The site on this archaeal peptide methionine sulfoxide reductase, MsrA, poses a problem of mixed chemistry. Aromatic rings lie among charged side chains, and the adjoining loops offer amides, backbone groups and an isoleucine. A binder has to cover the nonpolar surface without stranding the polar groups beside it. All structures and outcomes here come from computation, and none rests on a binding measurement.

Target sequence: MERAVFGGGCFWCVEGAFKQLKGVHSALPGYAGGEDPSPTYESVCRGKTGHAEVVEVMFDAEEISYSTLLEVFFTVHDPTQLNRQGNDIGTQYRSAIYTTSPSQDETAREISKQMQAYWKQPIVTEIAPLSNYHEAEPYHHDYYARNPNQGYCMAVVGPKLRKVRQKHAHLYRQ

The starting design, a helical minibinder of 65 residues: MLSKEEIKFNFIRIFYNMGNLAEYYSEEIKKEVEKGNIEAARELFREYIQALYTAMLEIKFLLSQ

## Variant 1: Y25S

Y25S, in the binder's first helix, leaves predicted affinity about the same. Tyr25 hydrogen-bonds to target Arg84, while serine finds no lasting partner. Other contacts shift both ways: binder Asn17, for example, gains hydrogen bonds to target Asp88 and Tyr93 but loses one to the Asn87 backbone. Gains and losses may cancel. The starting design remains the parent, the design on which the next replacement is made and against which it is judged.

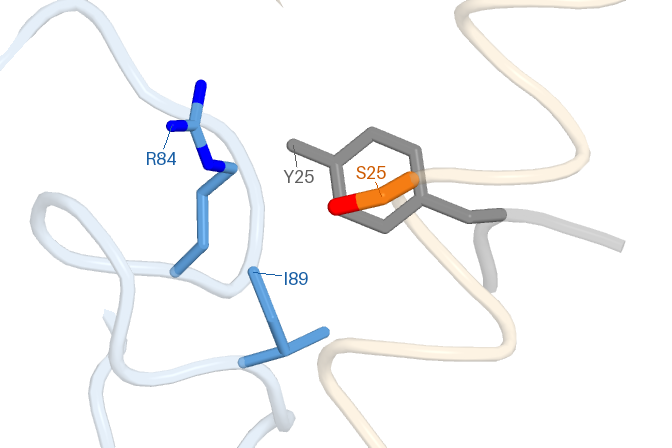
Y25S beside target Arg84 and Ile89, with the old side chain in gray, the new one in orange and target residues in blue. Dashes in these pictures mark polar contacts in a single prediction; some don't hold up in repeat predictions, and the text doesn't count them.

## Variant 2: R13L

With R13L, also in the first helix, the design is predicted to bind far more weakly. Arg13 lies against target Trp12, Tyr41 and Tyr152, and arginine's long chain and flat, charged tip generally suit such aromatic surroundings. The leucine variant cannot be placed reliably on the target, so its contacts are unknown.

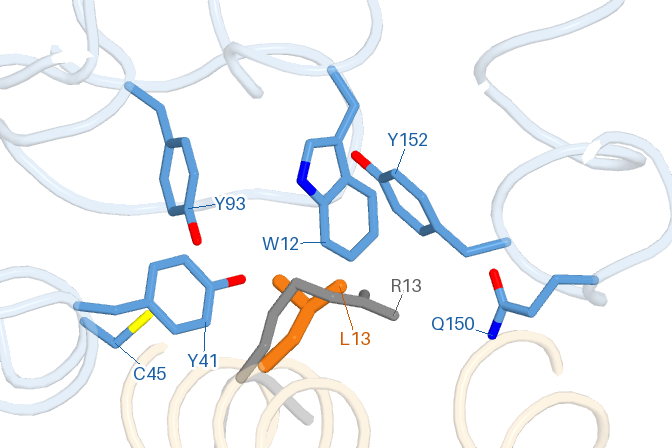
R13L with target residues including Trp12, Tyr41 and Tyr152.

## Variant 3: F15Y

Predicted affinity increases with F15Y. Neither phenylalanine nor tyrosine at this first-helix position keeps in contact with the target, so the contacts do not explain the gain. Tyr15 is carried forward in the new parent.

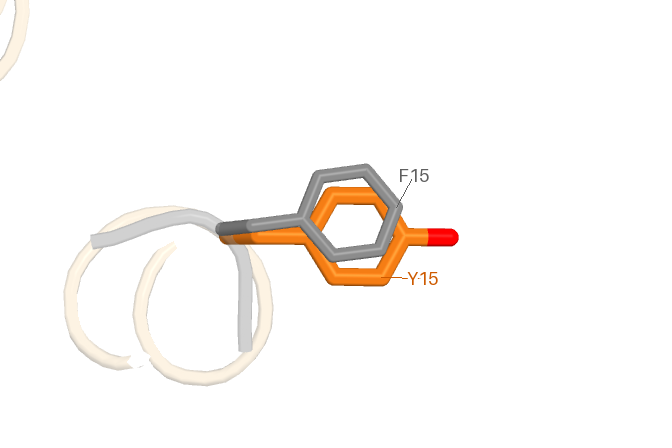
F15Y, with no target residue near enough to be drawn.

## Variant 4: Y16E

The Y16E variant is predicted to bind more weakly. In the parent's first helix, Tyr16 rests against target Cys45 and Arg46 and hydrogen-bonds to the arginine. Glutamate still touches both and forms a salt bridge with Arg46. That charge pair apparently does not repay the loss of a broad ring, perhaps because glutamate is costly to take out of water.

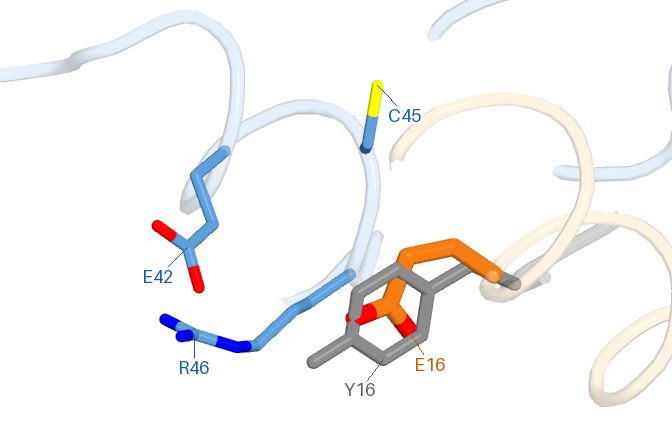
Y16E near target Glu42, Cys45 and Arg46.

## Variant 5: L2W

L2W, in the binder's N-terminal loop, sharply decreases predicted affinity. Tryptophan keeps leucine's contacts with target Asn147 and Gln150 and adds a hydrogen bond to Asn147. However, binder Glu6 loses its hold on target Tyr143 and Asn147, and binder Phe9 leaves target Trp12. The bulky indole may be unseating the start of the first helix.

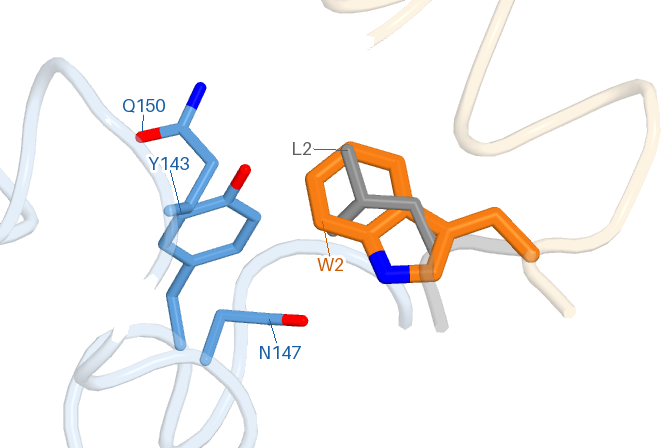
L2W beside target Tyr143, Asn147 and Gln150.

## Variant 6: A51G

In the second helix, A51G gives a design predicted to bind more weakly. Alanine sits against target Asn87, which glycine only grazes. Binder Tyr25 and Thr54 pick up contacts, while binder Leu2 and Glu6 give some up. Both the missing methyl group and glycine's tendency to loosen a helix could contribute.

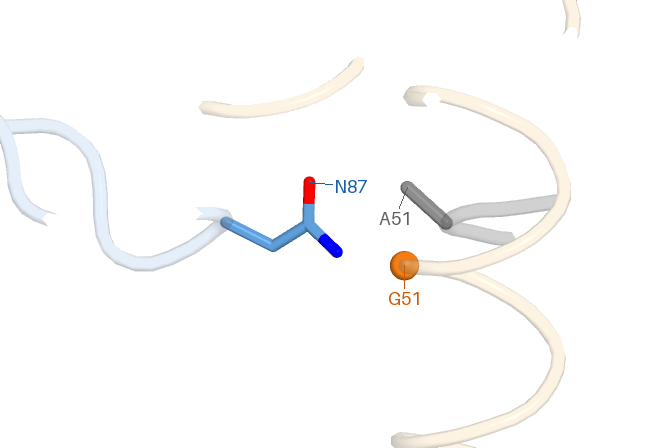
A51G next to target Asn87.

## Variant 7: R13F

Predicted affinity decreases greatly with R13F. Like arginine, phenylalanine meets target Tyr41 and Tyr152, and it also reaches Asp88, while binder Asn17 loses its hydrogen bond to the target's Ile89 backbone. Touching the tyrosines is evidently not enough. A plausible inference is that this spot, with aromatic faces and a carboxylate nearby, prefers a positive charge.

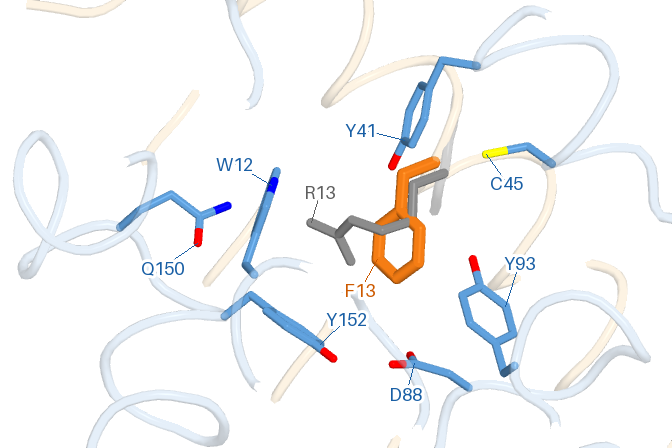
R13F among target residues including Tyr41, Asp88 and Tyr152.

## Variant 8: Y16F

Y16F makes little difference to predicted affinity. Phenylalanine loses the hydrogen bond to target Arg46 but still covers Cys45 and Arg46. Read alongside Y16E, this suggests that the ring does most of the work and the hydroxyl is optional. The parent keeps Tyr16.

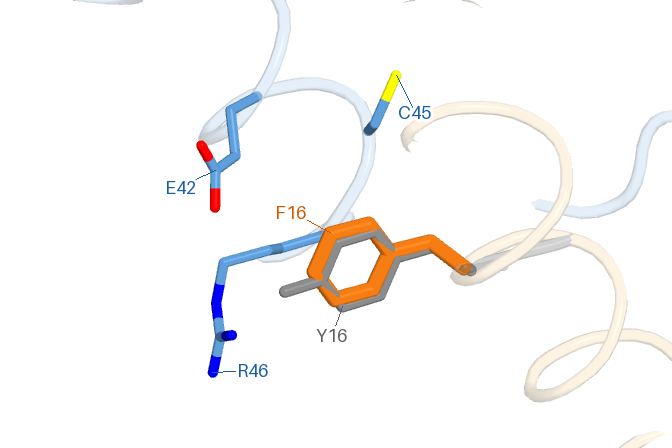
Y16F with target Glu42, Cys45 and Arg46.

## Variant 9: E6R

E6R, early in the first helix, is predicted to make the design bind much more weakly. Glu6 lies along target Tyr143, forms a salt bridge with Arg146 and hydrogen-bonds to Asn147. Arginine retains the Asn147 bond but puts a positive charge beside Arg146, probably turning attraction into repulsion. Binder Phe9 also loses touch with target Trp12 and Tyr143.

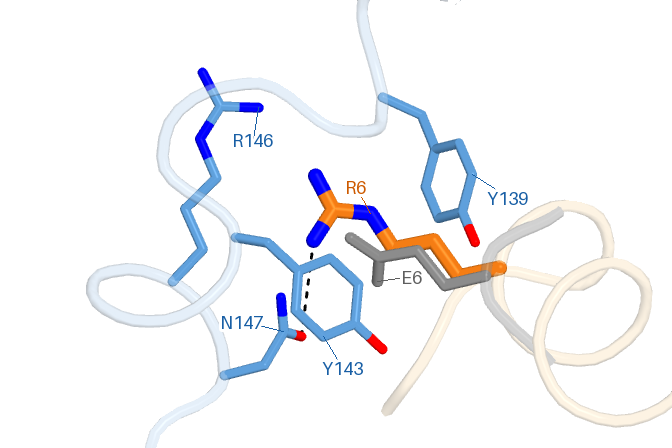
E6R near target Tyr139, Tyr143, Arg146 and Asn147.

## Variant 10: L21S

The first-helix replacement L21S decreases predicted affinity. Leucine makes a hydrophobic contact with target Ile89, which the small, polar serine hardly reaches. New contacts from binder Asn17 and Phe61 do not appear to make up for uncovering the isoleucine.

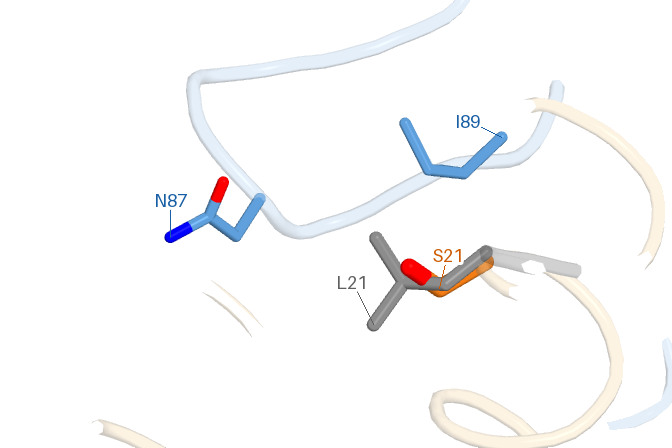
L21S beside target Asn87 and Ile89.

## Variant 11: E6N

With E6N, the design is predicted to bind more weakly. Asparagine touches target Tyr139 and Tyr143 and hydrogen-bonds to Tyr143 and Asn147, but the salt bridge to Arg146 is gone. Binder Phe9 also loses part of its aromatic surroundings. The penalty is smaller than for E6R, consistent with removing an attraction without adding a repulsion.

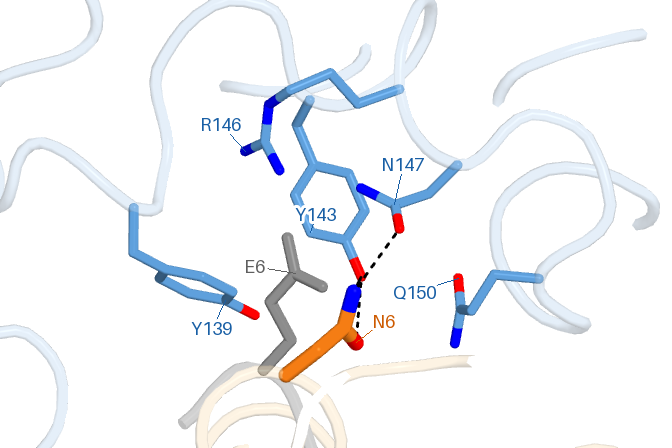
E6N with target residues including Tyr143, Arg146 and Asn147.

## Variant 12: N20E

N20E, in the first helix, lowers predicted affinity. Asn20 both touches target Ile89 and hydrogen-bonds to its backbone. Glutamate keeps the contact without the bond, possibly because a carboxylate cannot donate a hydrogen bond as an amide can. Farther away, binder Phe9 slips from target Trp12 and Tyr143.

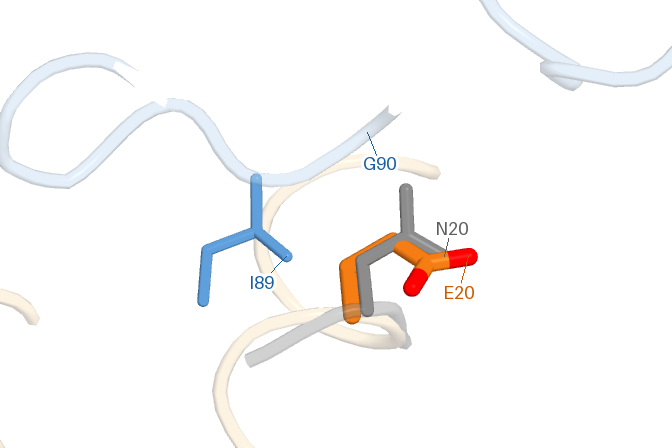
N20E next to target Ile89 and Gly90.

## Variant 13: F9R

The F9R variant is predicted to bind far more weakly. Phe9 projects from the first helix into a cluster formed by target Trp12, Tyr41, Tyr139, His140 and Tyr143. Arginine keeps only Tyr41 and Tyr139, hydrogen-bonding to the latter, and binder Glu5 loses its own contact with Tyr139. A long, charged side chain may be hard to accommodate here, even though arginine suits binder position 13.

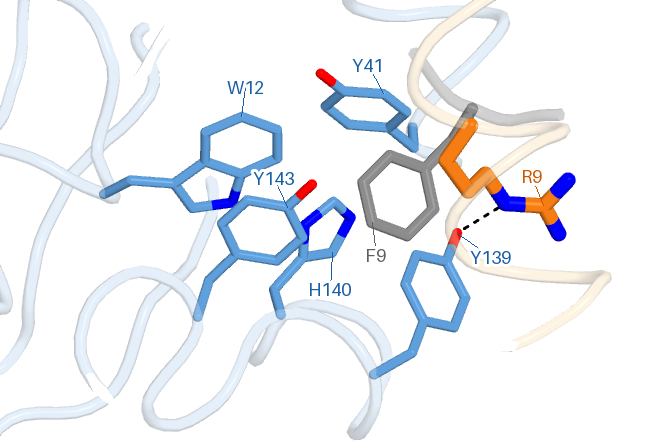
F9R among target Trp12, Tyr41, Tyr139, His140 and Tyr143.

## Variant 14: F61E

With F61E, near the end of the second helix, the design is predicted to bind more tightly. Phenylalanine simply leans on target Gln150. Glutamate preserves that contact and adds hydrogen bonds to Gln150 and the Gly151 backbone, so an acceptor seems a better match for this polar patch. Meanwhile, binder Leu2 gains contact with target Tyr143, and binder Asn10 loses its bond to Gln150. The parent now carries Tyr15 and Glu61.

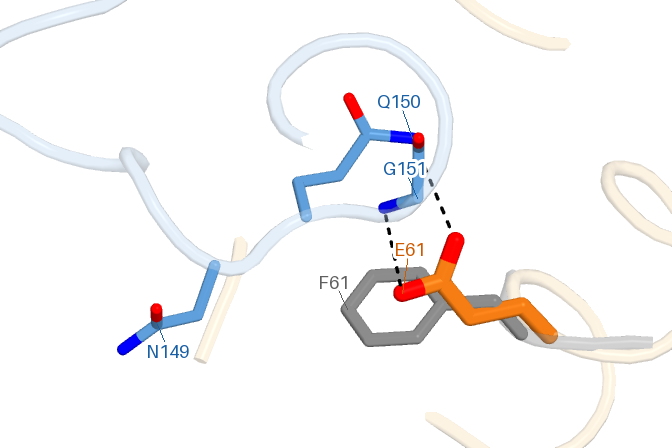
F61E beside target Asn149, Gln150 and Gly151.

## Variant 15: F9A

F9A increases predicted affinity. Alanine retains target Tyr41 and Tyr139 but gives up phenylalanine's contacts with Trp12, His140 and Tyr143. Binder Asn10 regains its hydrogen bond to target Gln150 as binder Glu61 loses its own, and binder Leu2 leaves target Tyr143.

These contacts alone do not explain the gain. One reading that also fits F9R is that the space is tight: a methyl group fits easily, phenylalanine fits at some cost, and arginine brings both bulk and charge. Ala9 joins Tyr15 and Glu61 in the parent.

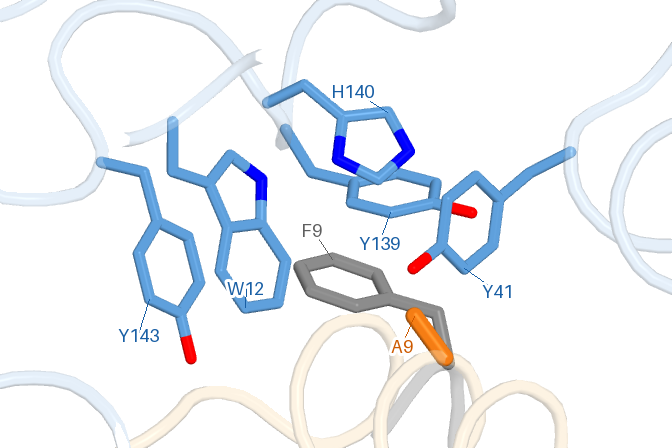
F9A among target Trp12, Tyr41, Tyr139, His140 and Tyr143.

## Variant 16: R13V

R13V brings a large decrease in predicted affinity. Valine touches target Tyr41 and Cys45 but no longer spans the gap to Tyr152. It is short, uncharged and poorly suited to a helix. Together with the leucine and phenylalanine results, this suggests that hydrophobic surface cannot substitute for arginine's combination of reach and charge.

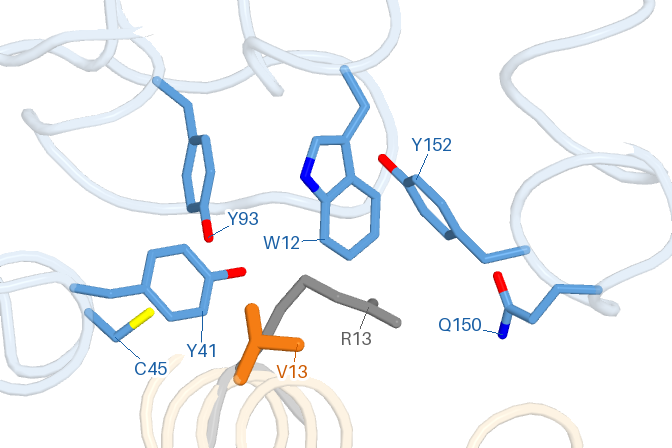
R13V with target residues including Tyr41, Cys45 and Tyr152.

## Variant 17: E6L

The design carrying E6L is predicted to bind more weakly. Leucine settles against target Tyr139 and Tyr143 but offers neither the salt bridge to Arg146 nor the hydrogen bond to Asn147. Several other contacts rearrange, including the loss of the bond between binder Asn10 and target Gln150. As with E6N, the missing negative charge is a likely cause.

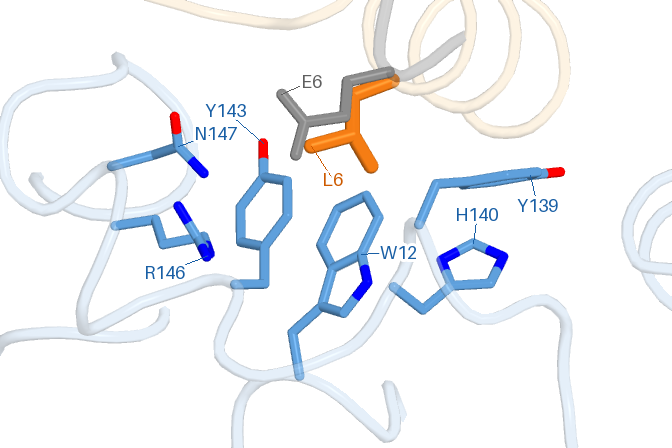
E6L near target residues including Tyr139, Tyr143, Arg146 and Asn147.

## Variant 18: Y24W

Predicted affinity is essentially unchanged by Y24W, in the first helix. In this parent, Tyr24 touches target Arg84 and hydrogen-bonds to it. Tryptophan stays against Arg84 and exchanges the bond for contact with target Ile89, apparently an even trade. Tyr24 stays.

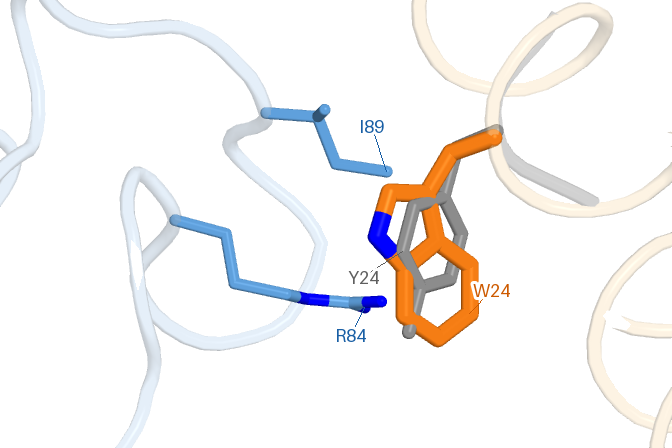
Y24W beside target Arg84 and Ile89.

## Variant 19: E34R

The E34R variant is predicted to bind about as tightly as the parent. Neither side chain, far along the first helix, makes a persistent contact with the target, which probably explains why reversing the charge matters so little. The replacement is not kept.

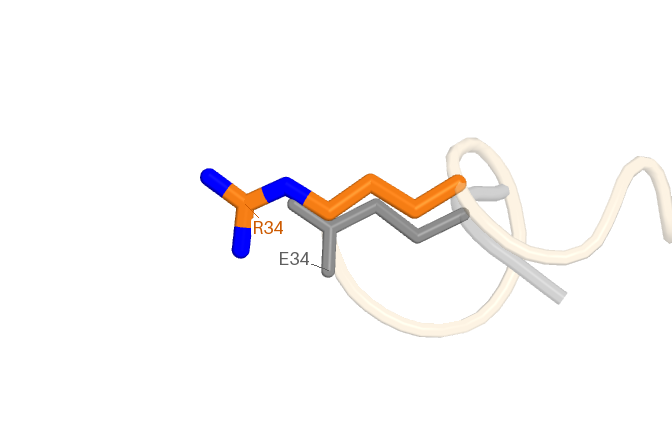
E34R, with no target residue close enough to show.

## What the predictions favor

The best design overall combines F9A, F15Y and F61E. It is predicted to bind far more tightly than the starting design, and its interface is modelled with confidence.

Its sequence: MLSKEEIKANFIRIYYNMGNLAEYYSEEIKKEVEKGNIEAARELFREYIQALYTAMLEIKELLSQ

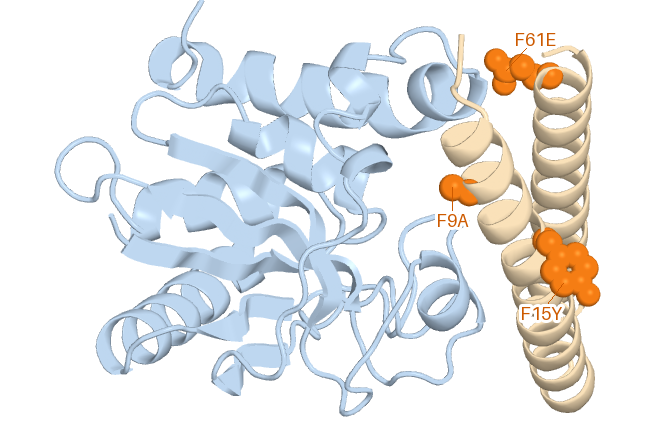
The final complex, with the target in pale blue, the binder in pale orange and the side chains that differ from the start as orange spheres.

The binder's first helix carries most of the modelled interface. The predictions favor arginine at position 13, against target Tyr41 and Tyr152, and glutamate at position 6, paired with target Arg146. They also favor an aromatic ring at binder position 16 over target Cys45 and Arg46, with tyrosine and phenylalanine about equal. Around target Ile89, the preferred binder residues are asparagine at 20 for the backbone hydrogen bond and leucine at 21 for nonpolar cover.

At binder position 9, alanine does best of the residues tried despite making fewer contacts than phenylalanine. On the second helix, glutamate is favored at 61, beside target Gln150 and the Gly151 backbone. Binder Tyr15 helps for reasons the contacts do not reveal, while positions 24, 25 and 34 each tolerate the one replacement tried.

In the binder, the predictions argue most strongly against hydrophobic replacements at 13, arginine at 6 or 9, and tryptophan at 2. They also disfavor neutral residues at 6, glutamate at 16 or 20, serine at 21 and glycine at 51.